Student: The target is signal peptidase I from Candidatus Wildermuthbacteria: MFSYFLVKEQSMEPFCREGDFVVINRMSYLFSRPKVGQLVVLKDPRDPSRHIIKRIVALKDSFVWVEGDNKERSTDSRDFGWVSVKALLGQAKVVKRPSR

The starting minibinder is: QDYIEQAKRVLDGMEGVLEDIKAAREDEDREILRVIFEIAREDFEQAYDFMKEFLENPDSLSDEEIEELKRMIREIKKLFKEFKDEVREILKQ

Co-folded model of the target and the binder:
Amino acid sequence: MFSYFLVKEQSMEPFCREGDFVVINRMSYLFSRPKVGQLVVLKDPRDPSRHIIKRIVALKDSFVWVEGDNKERSTDSRDFGWVSVKALLGQAKVVKRPSR
Amino acid sequence: QDYIEQAKRVLDGMEGVLEDIKAAREDEDREILRVIFEIAREDFEQAYDFMKEFLENPDSLSDEEIEELKRMIREIKKLFKEFKDEVREILKQ
């Protein structure tokens, strides 16, 4: 039910940086539907062997519009359009490390 | 009947969450483990609340469906207790 991986891209900076970890909750959409503002992991529409992290910015029926927080460094729905809700793996949560 | 099938999927999901917690490695990054435990606790609380909401409108459920939901709620409670025990054990190491 949980997956985690190392962030290897810059599309969600400054919220999520290369080298951070994210945890994917695969239970996310058993109880509820996707909502605007949620951080999600999905299969890359351009390369389904890869996963990408984006934020939901709009909803339409069974589709989501996703964008990276780093608009200038993100390939997202502005490039590949609406994405089926079925392509979402789950809601992501960034691992926040204690600051010392 | 749709309620019962959805409740069964939720229960199956929570069993999977517990199995993932049990498989957690002692050498996993503690910050990753803390995030996983927080998410899992929230999932258990939501699963419990989800199933209890079906019992709030019993007129739409048969006696058989009510008893099955009660059984699944007891199972969620049992899994949640087991989850809390597992987290304690993992954090001791």

How does it sit on the target?

Tutor: Two helices form most of the interface. On the first, binder Asp20 hydrogen-bonds to the backbone of target Met1 and Phe2. On the second, binder Ile32, Val35, Ile36 and Ile39 cover a hydrophobic patch around target Phe2, Phe21, Val23 and Val95. Binder Glu38 forms a salt bridge with target Lys93, binder Asp43 hydrogen-bonds to target Asn25, and both helices touch target Phe31. These structures and all outcomes are computed, with a prediction rather than an assay deciding each verdict.

Student: Does V17T+Q46N compromise binding relative to the start?

Tutor: No, it's a predicted improvement and becomes the best design so far. Binder Thr17 keeps valine's contact with target Phe2 but loses Met1, while the shorter binder Asn46 still meets target Phe31. These contacts don't explain the gain.

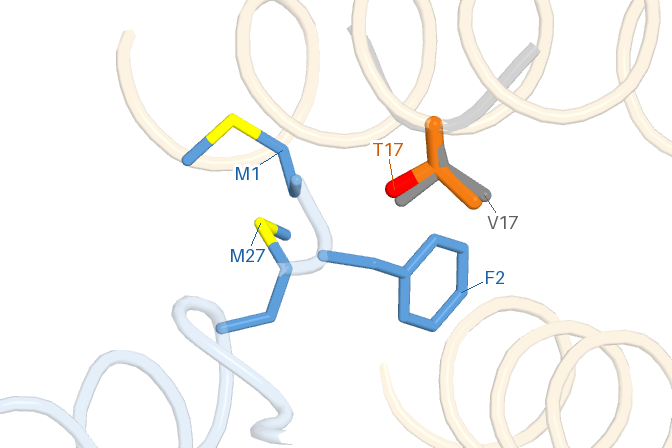
V17T near target Met1, Phe2 and Met27, with the old side chain gray, the new one orange and target residues blue. The close-ups each come from a single predicted structure, whose polar contacts are dashed; the text follows the consensus of the predictions, so the two can differ.

Student: Building on that, how does I39M+M51L look for binding?

Tutor: Unremarkable, with predicted binding about the same, so it isn't kept. Binder Met39 touches the same target residues as isoleucine, and position 51 has no steady contact either way.

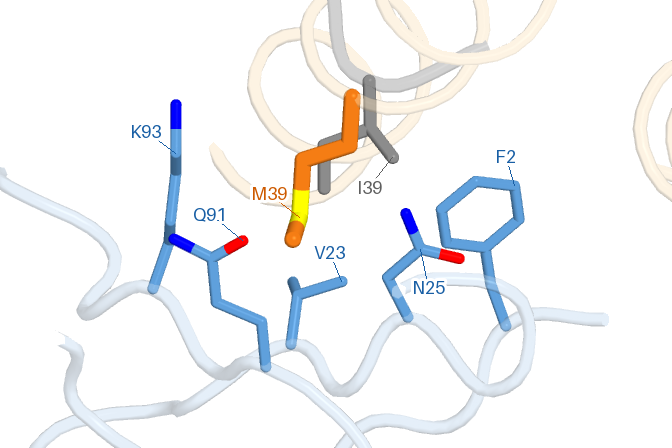
I39M among target Phe2, Val23, Asn25 and Lys93.

Student: Does the E31N+D43E variant enhance binding?

Tutor: No, predicted binding falls sharply, and the binder can't be placed reliably. Binder Glu31 only grazes the target, whereas Asp43 bonds to target Asn25, so lengthening that side chain may be the problem.

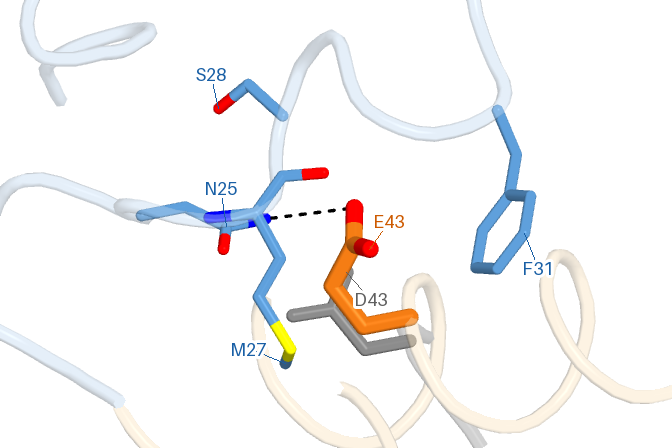
D43E beside target Asn25, Met27 and Phe31.

Student: Does R9L+G16L+D20E compromise binding?

Tutor: Yes, severely in the prediction, leaving no trustworthy arrangement. Beforehand, binder Arg9 and Gly16 skim target Leu30 and Met1, and binder Asp20 holds the target backbone. No single substitution can be blamed.

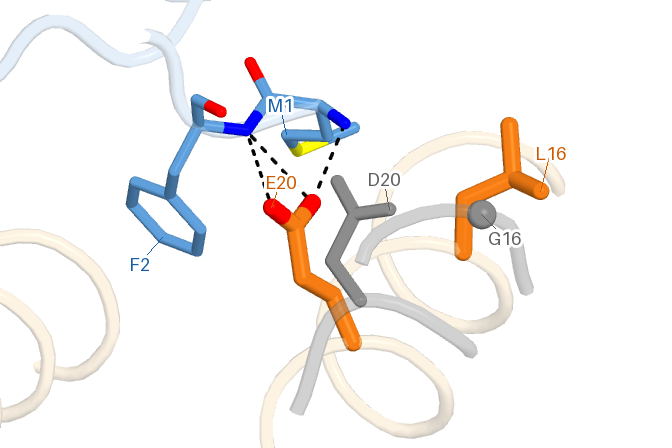
D20E and G16L near target Met1 and Phe2.

Student: How does G16V+N46M+A47L look?

Tutor: Very poor; modelled binding deteriorates greatly, and the placement is uncertain. In the best design so far, binder Asn46 and Ala47 rest against target Phe31, so larger side chains might crowd that ring.

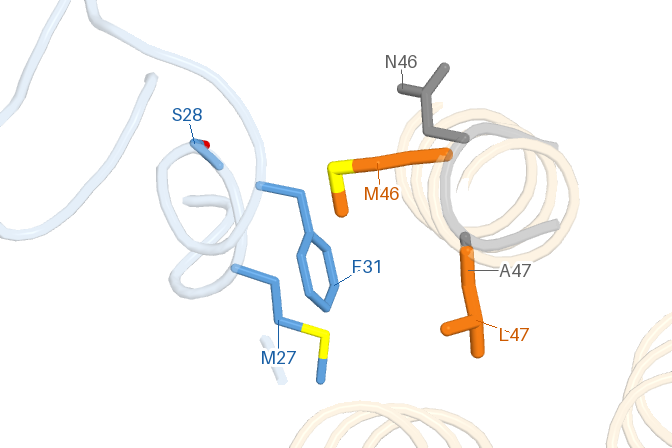
N46M and A47L near target Met27, Ser28 and Phe31.

Student: Does Q6R+I39V enhance binding?

Tutor: No, expected binding is essentially unaltered, so neither substitution stays. Binder Arg6 gains a hydrogen bond to the backbone of target Leu30, while the smaller binder Val39 loses target Val23 and Lys93. The effects may cancel.

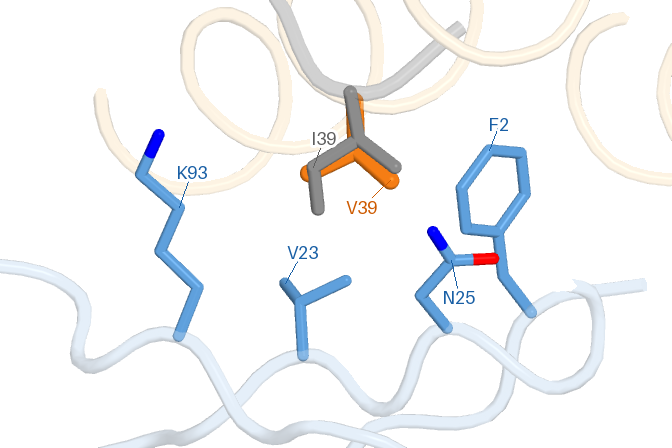
I39V among target Phe2, Val23, Asn25 and Lys93.

Student: Does D20E+D43N+F50L compromise binding?

Tutor: No, it's a computed improvement, and all three carry forward. Binder Glu20 keeps the backbone hydrogen bonds and adds packing against target Met1, plausibly through its extra reach. Binder Asn43 still bonds to target Asn25, so that bond needs no charge. Binder Leu50 largely gives up phenylalanine's contact with target Phe31.

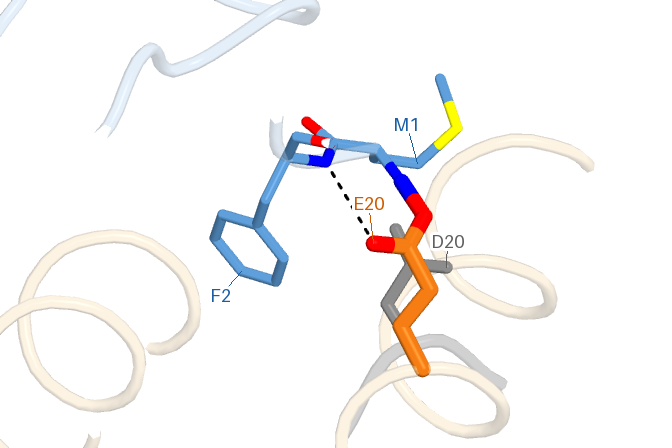
D20E beside target Met1 and Phe2.

Student: How does Q6R+I39V+L50K look?

Tutor: Poor; predicted binding deteriorates. Binder Arg6 and Lys50 gain contact with target Phe31, but binder Val39 loses target Phe2, Val23 and Lys93, and binder Glu20 releases target Met1. Gains at the edge apparently can't offset a looser center.

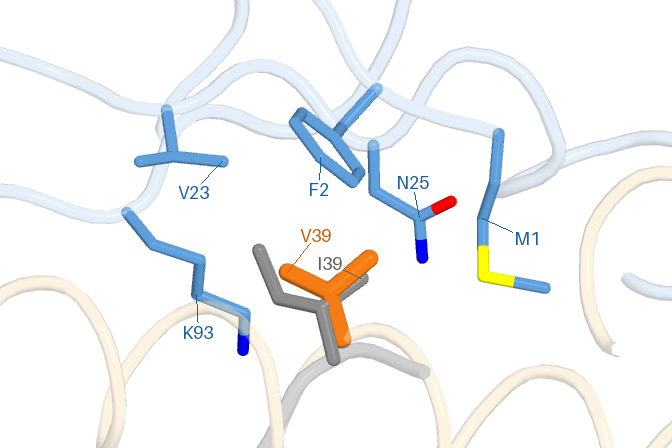
I39V with target Met1, Phe2, Val23, Asn25 and Lys93.

Student: Does E38V+N46K+L50Y enhance binding?

Tutor: No, it reduces modelled binding. Binder Val38 can't make glutamate's salt bridge with target Lys93, and binder Lys46 leaves target Phe31, although binder Tyr50 reaches it. Binder Glu20 also loses part of its grip. Any of these losses could matter.

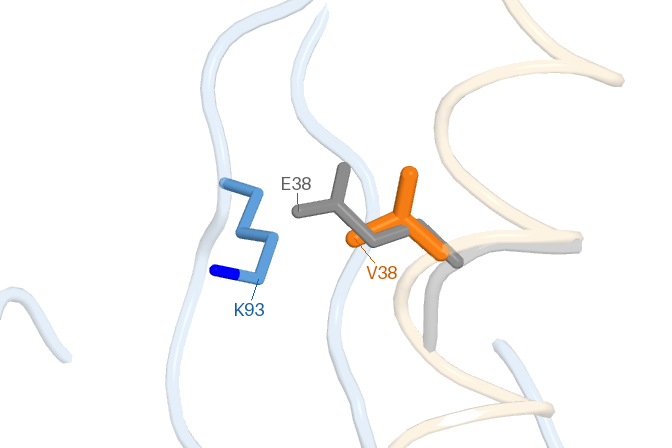
E38V beside target Lys93.

Student: Does I39D+A47L compromise binding?

Tutor: Yes, the predicted loss is large, with no dependable complex. Binder Ile39 lies against target Phe2 and Val23, where burying a charge is probably costly. Binder Leu47 might also crowd target Phe31.

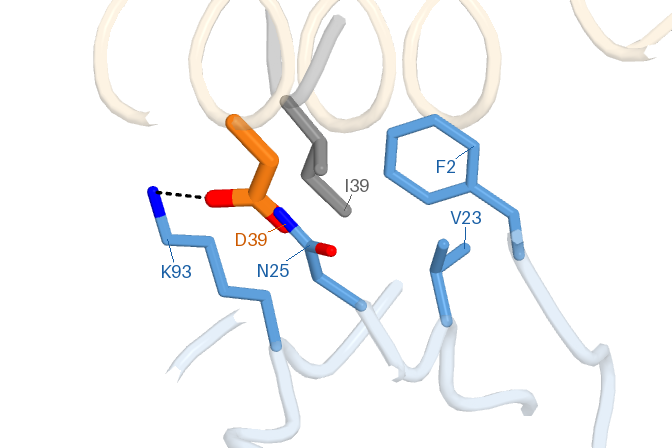
I39D among target Phe2, Val23, Asn25 and Lys93.

Student: How does M14I+I39M+E65D look?

Tutor: Promising: computed binding improves, making this the best design so far. Binder position 14 switches from target Met27 to Phe31, and the long, flexible binder Met39 adds target Gln91 and Ala92 to isoleucine's contacts. Binder Asp65 has no steady contact. Since the earlier I39M variant is neutral, methionine may help only in this setting, or the gain may lie elsewhere.

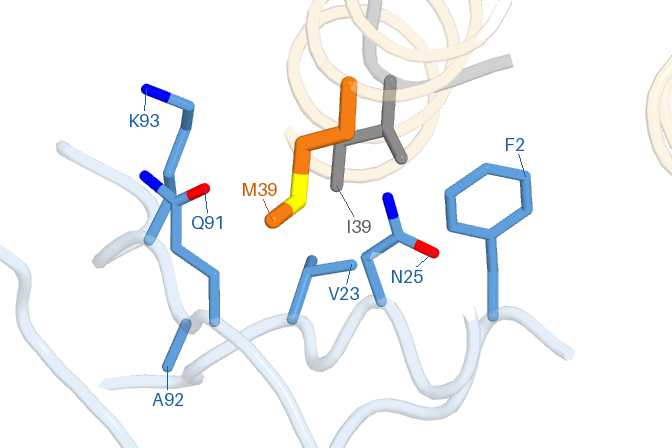
I39M with target Phe2, Val23, Gln91, Ala92 and Lys93.

Student: Does R9L+I36W+N43L enhance binding?

Tutor: No, expected binding drops steeply, and no reliable fit emerges. Tryptophan may be too bulky where binder Ile36 meets target Phe2 and Val23, and leucine can't reproduce binder Asn43's hydrogen bond to target Asn25.

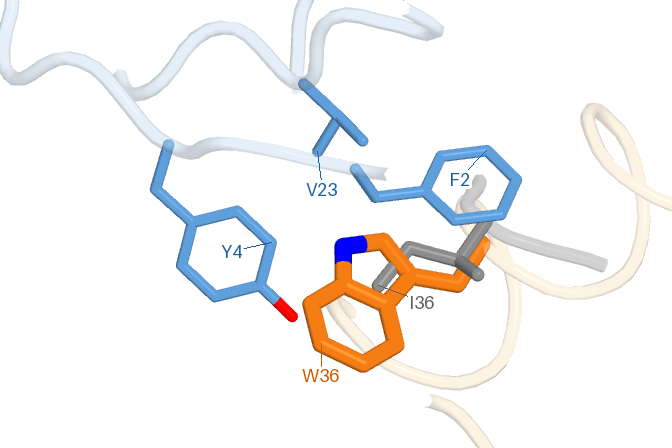
I36W near target Phe2, Tyr4 and Val23.

Student: Does E20H+N43G compromise binding?

Tutor: Yes, predicted binding suffers badly. Binder His20 still touches target Phe2 but loses glutamate's backbone hydrogen bonds, and binder Gly43 has no side chain to offer target Asn25. This suggests that one or both polar anchors matter.

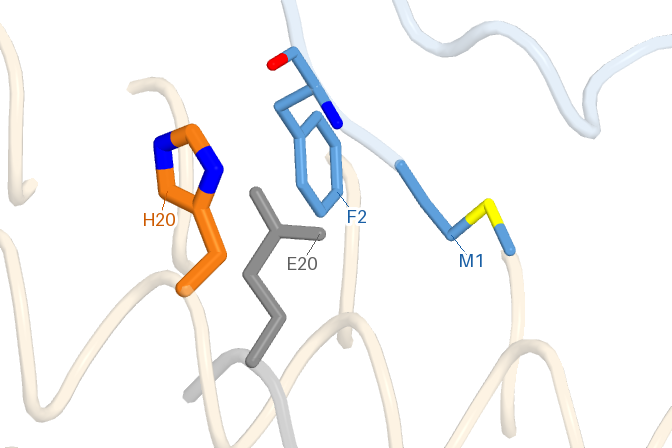
E20H beside target Met1 and Phe2.

Student: How does G16L+E26S look?

Tutor: Promising: modelled binding improves, and both stay. Binder Leu16 rests on target Met27, supplying hydrophobic surface that glycine lacks, while binder position 26 makes no steady contact. With G16L and D20E both now accepted, suspicion for their earlier joint failure shifts toward R9L.

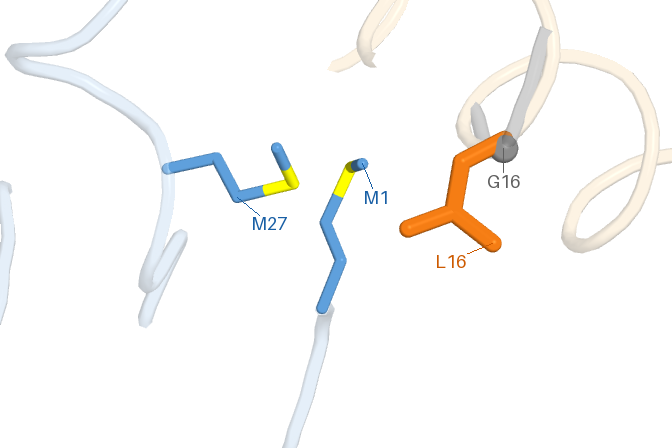
G16L near target Met1 and Met27.

Student: Does R9Y+V35T+M39S enhance binding?

Tutor: No, it greatly reduces computed binding and leaves the binder's position unresolved. Binder Val35 and Met39 both cover target Val23 and Lys93, and small polar replacements probably shield that surface poorly. Losing binder Arg9 may contribute.

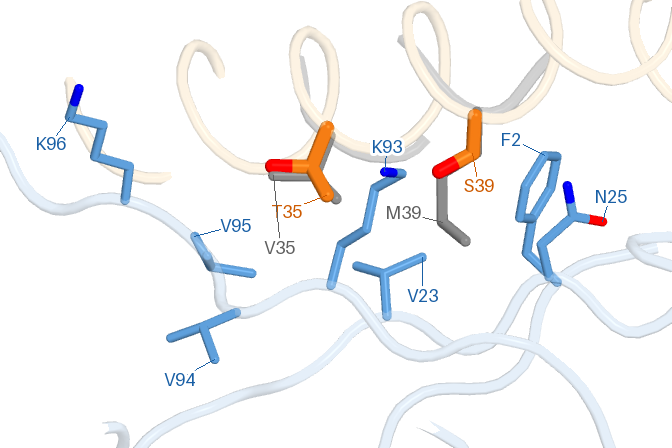
M39S and V35T near target Phe2, Val23, Lys93 and Val95.

Student: Does R9H+I36L+E42D compromise binding?

Tutor: Yes, heavily, according to the prediction. Binder Leu36 keeps target Phe2 but loses Val23, hinting that isoleucine's branching matters. Binder Asp42 retains glutamate's salt bridge with target Lys93, while binder His9 loses arginine's faint touch on target Leu30. The individual effects can't be separated.

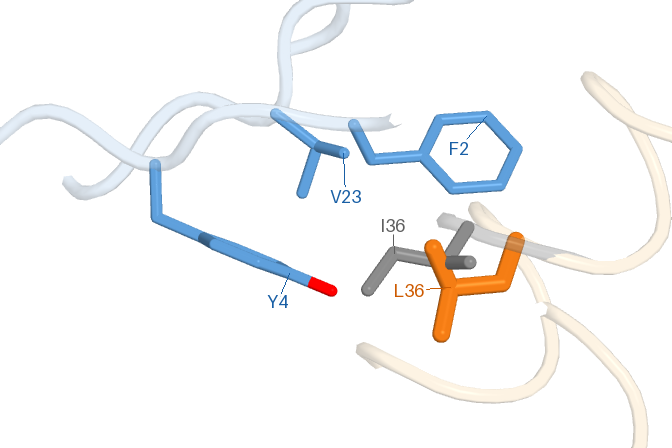
I36L near target Phe2, Tyr4 and Val23.

Student: How does Q1M+Q6Y+E89R look?

Tutor: Promising: predicted binding improves, and all three are kept. Where binder Gln6 has no steady contact, Tyr6 lies against target Leu30 and hydrogen-bonds to its backbone, a dual role suited to a ring bearing a hydroxyl. That is the likeliest cause, since binder positions 1 and 89 form no lasting contacts, but it isn't isolated.

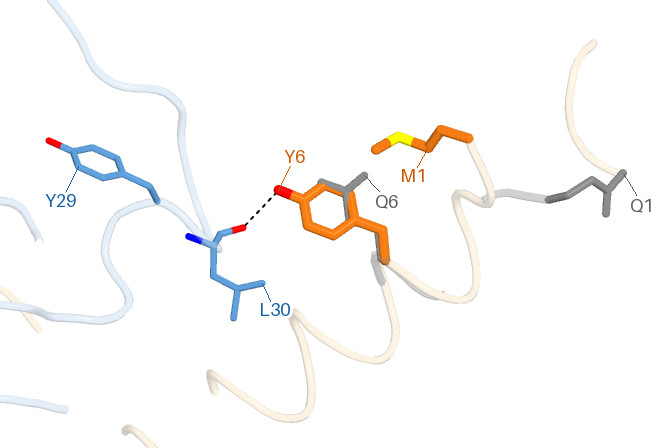
Q6Y and Q1M, with target Tyr29 and Leu30.

Student: Does L16I+D29E+E31Q enhance binding?

Tutor: No, expected binding is far weaker. Binder Leu16, by now against target Met1, loses that contact as isoleucine, and binder Glu29 loses aspartate's salt bridge with target Arg97. Binder Gln31 picks up target Pro98, apparently without compensating. Shape and reach seem to matter even when chemistry is conserved.

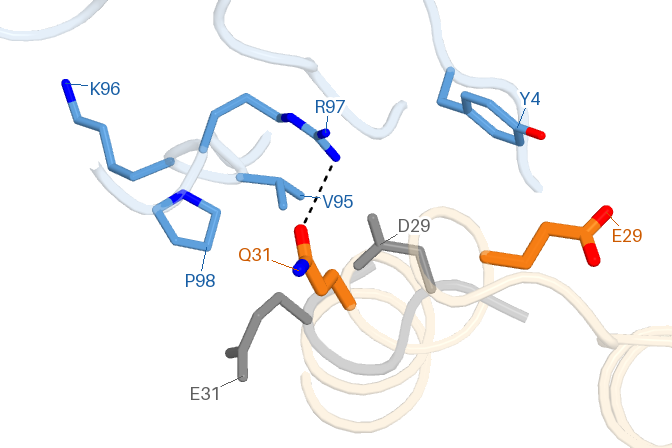
E31Q and D29E near target Tyr4, Arg97 and Pro98.

Student: Which design is best overall?

Tutor: The variant that adds Q1M+Q6Y+E89R to the retained V17T+Q46N, D20E+D43N+F50L, M14I+I39M+E65D and G16L+E26S. It is predicted to bind far better than the start, with a confidently modelled interface. Its sequence is: MDYIEYAKRVLDGIELTLEEIKAARSDEDREILRVIFEMARENFENAYDLMKEFLENPDSLSDEDIEELKRMIREIKKLFKEFKDEVRRILKQ

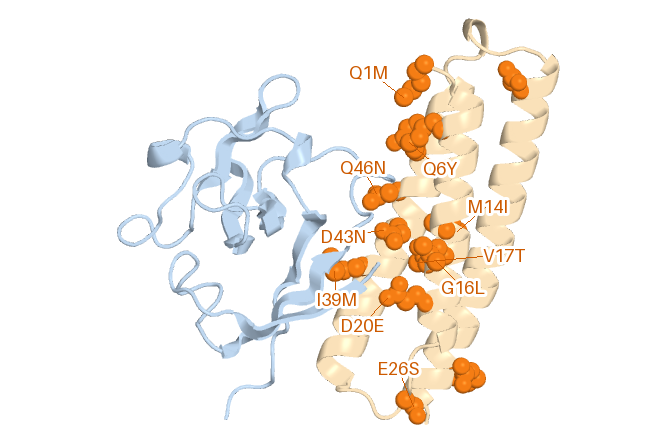
The final complex, with the target pale blue, the binder pale orange and side chains that differ from the start as orange spheres.

Student: What does this target want from a binder?

Tutor: The predictions favor a hydrophobic center, with binder Ile32, Val35, Ile36 and Met39 covering target Phe2, Phe21, Val23 and Val95. Around it they favor polar anchors: binder Glu20 on the backbone of target Met1 and Phe2, binder Asn43 on target Asn25, binder Glu38 and Glu42 facing target Lys93, and binder Asp29 facing target Arg97. Binder Tyr6, Arg9, Val10, Ile14 and the compact Asn46 and Ala47 enclose target Leu30 and Phe31, while binder Leu16 covers target Met1.

Because the substitutions come in groups, the warnings are inferences. The predictions argue against small or polar residues at binder positions 35 and 39, reshaping Ile36, enlarging Ala47, replacing Arg9, and removing the hydrogen bonds and salt bridges that border the hydrophobic center.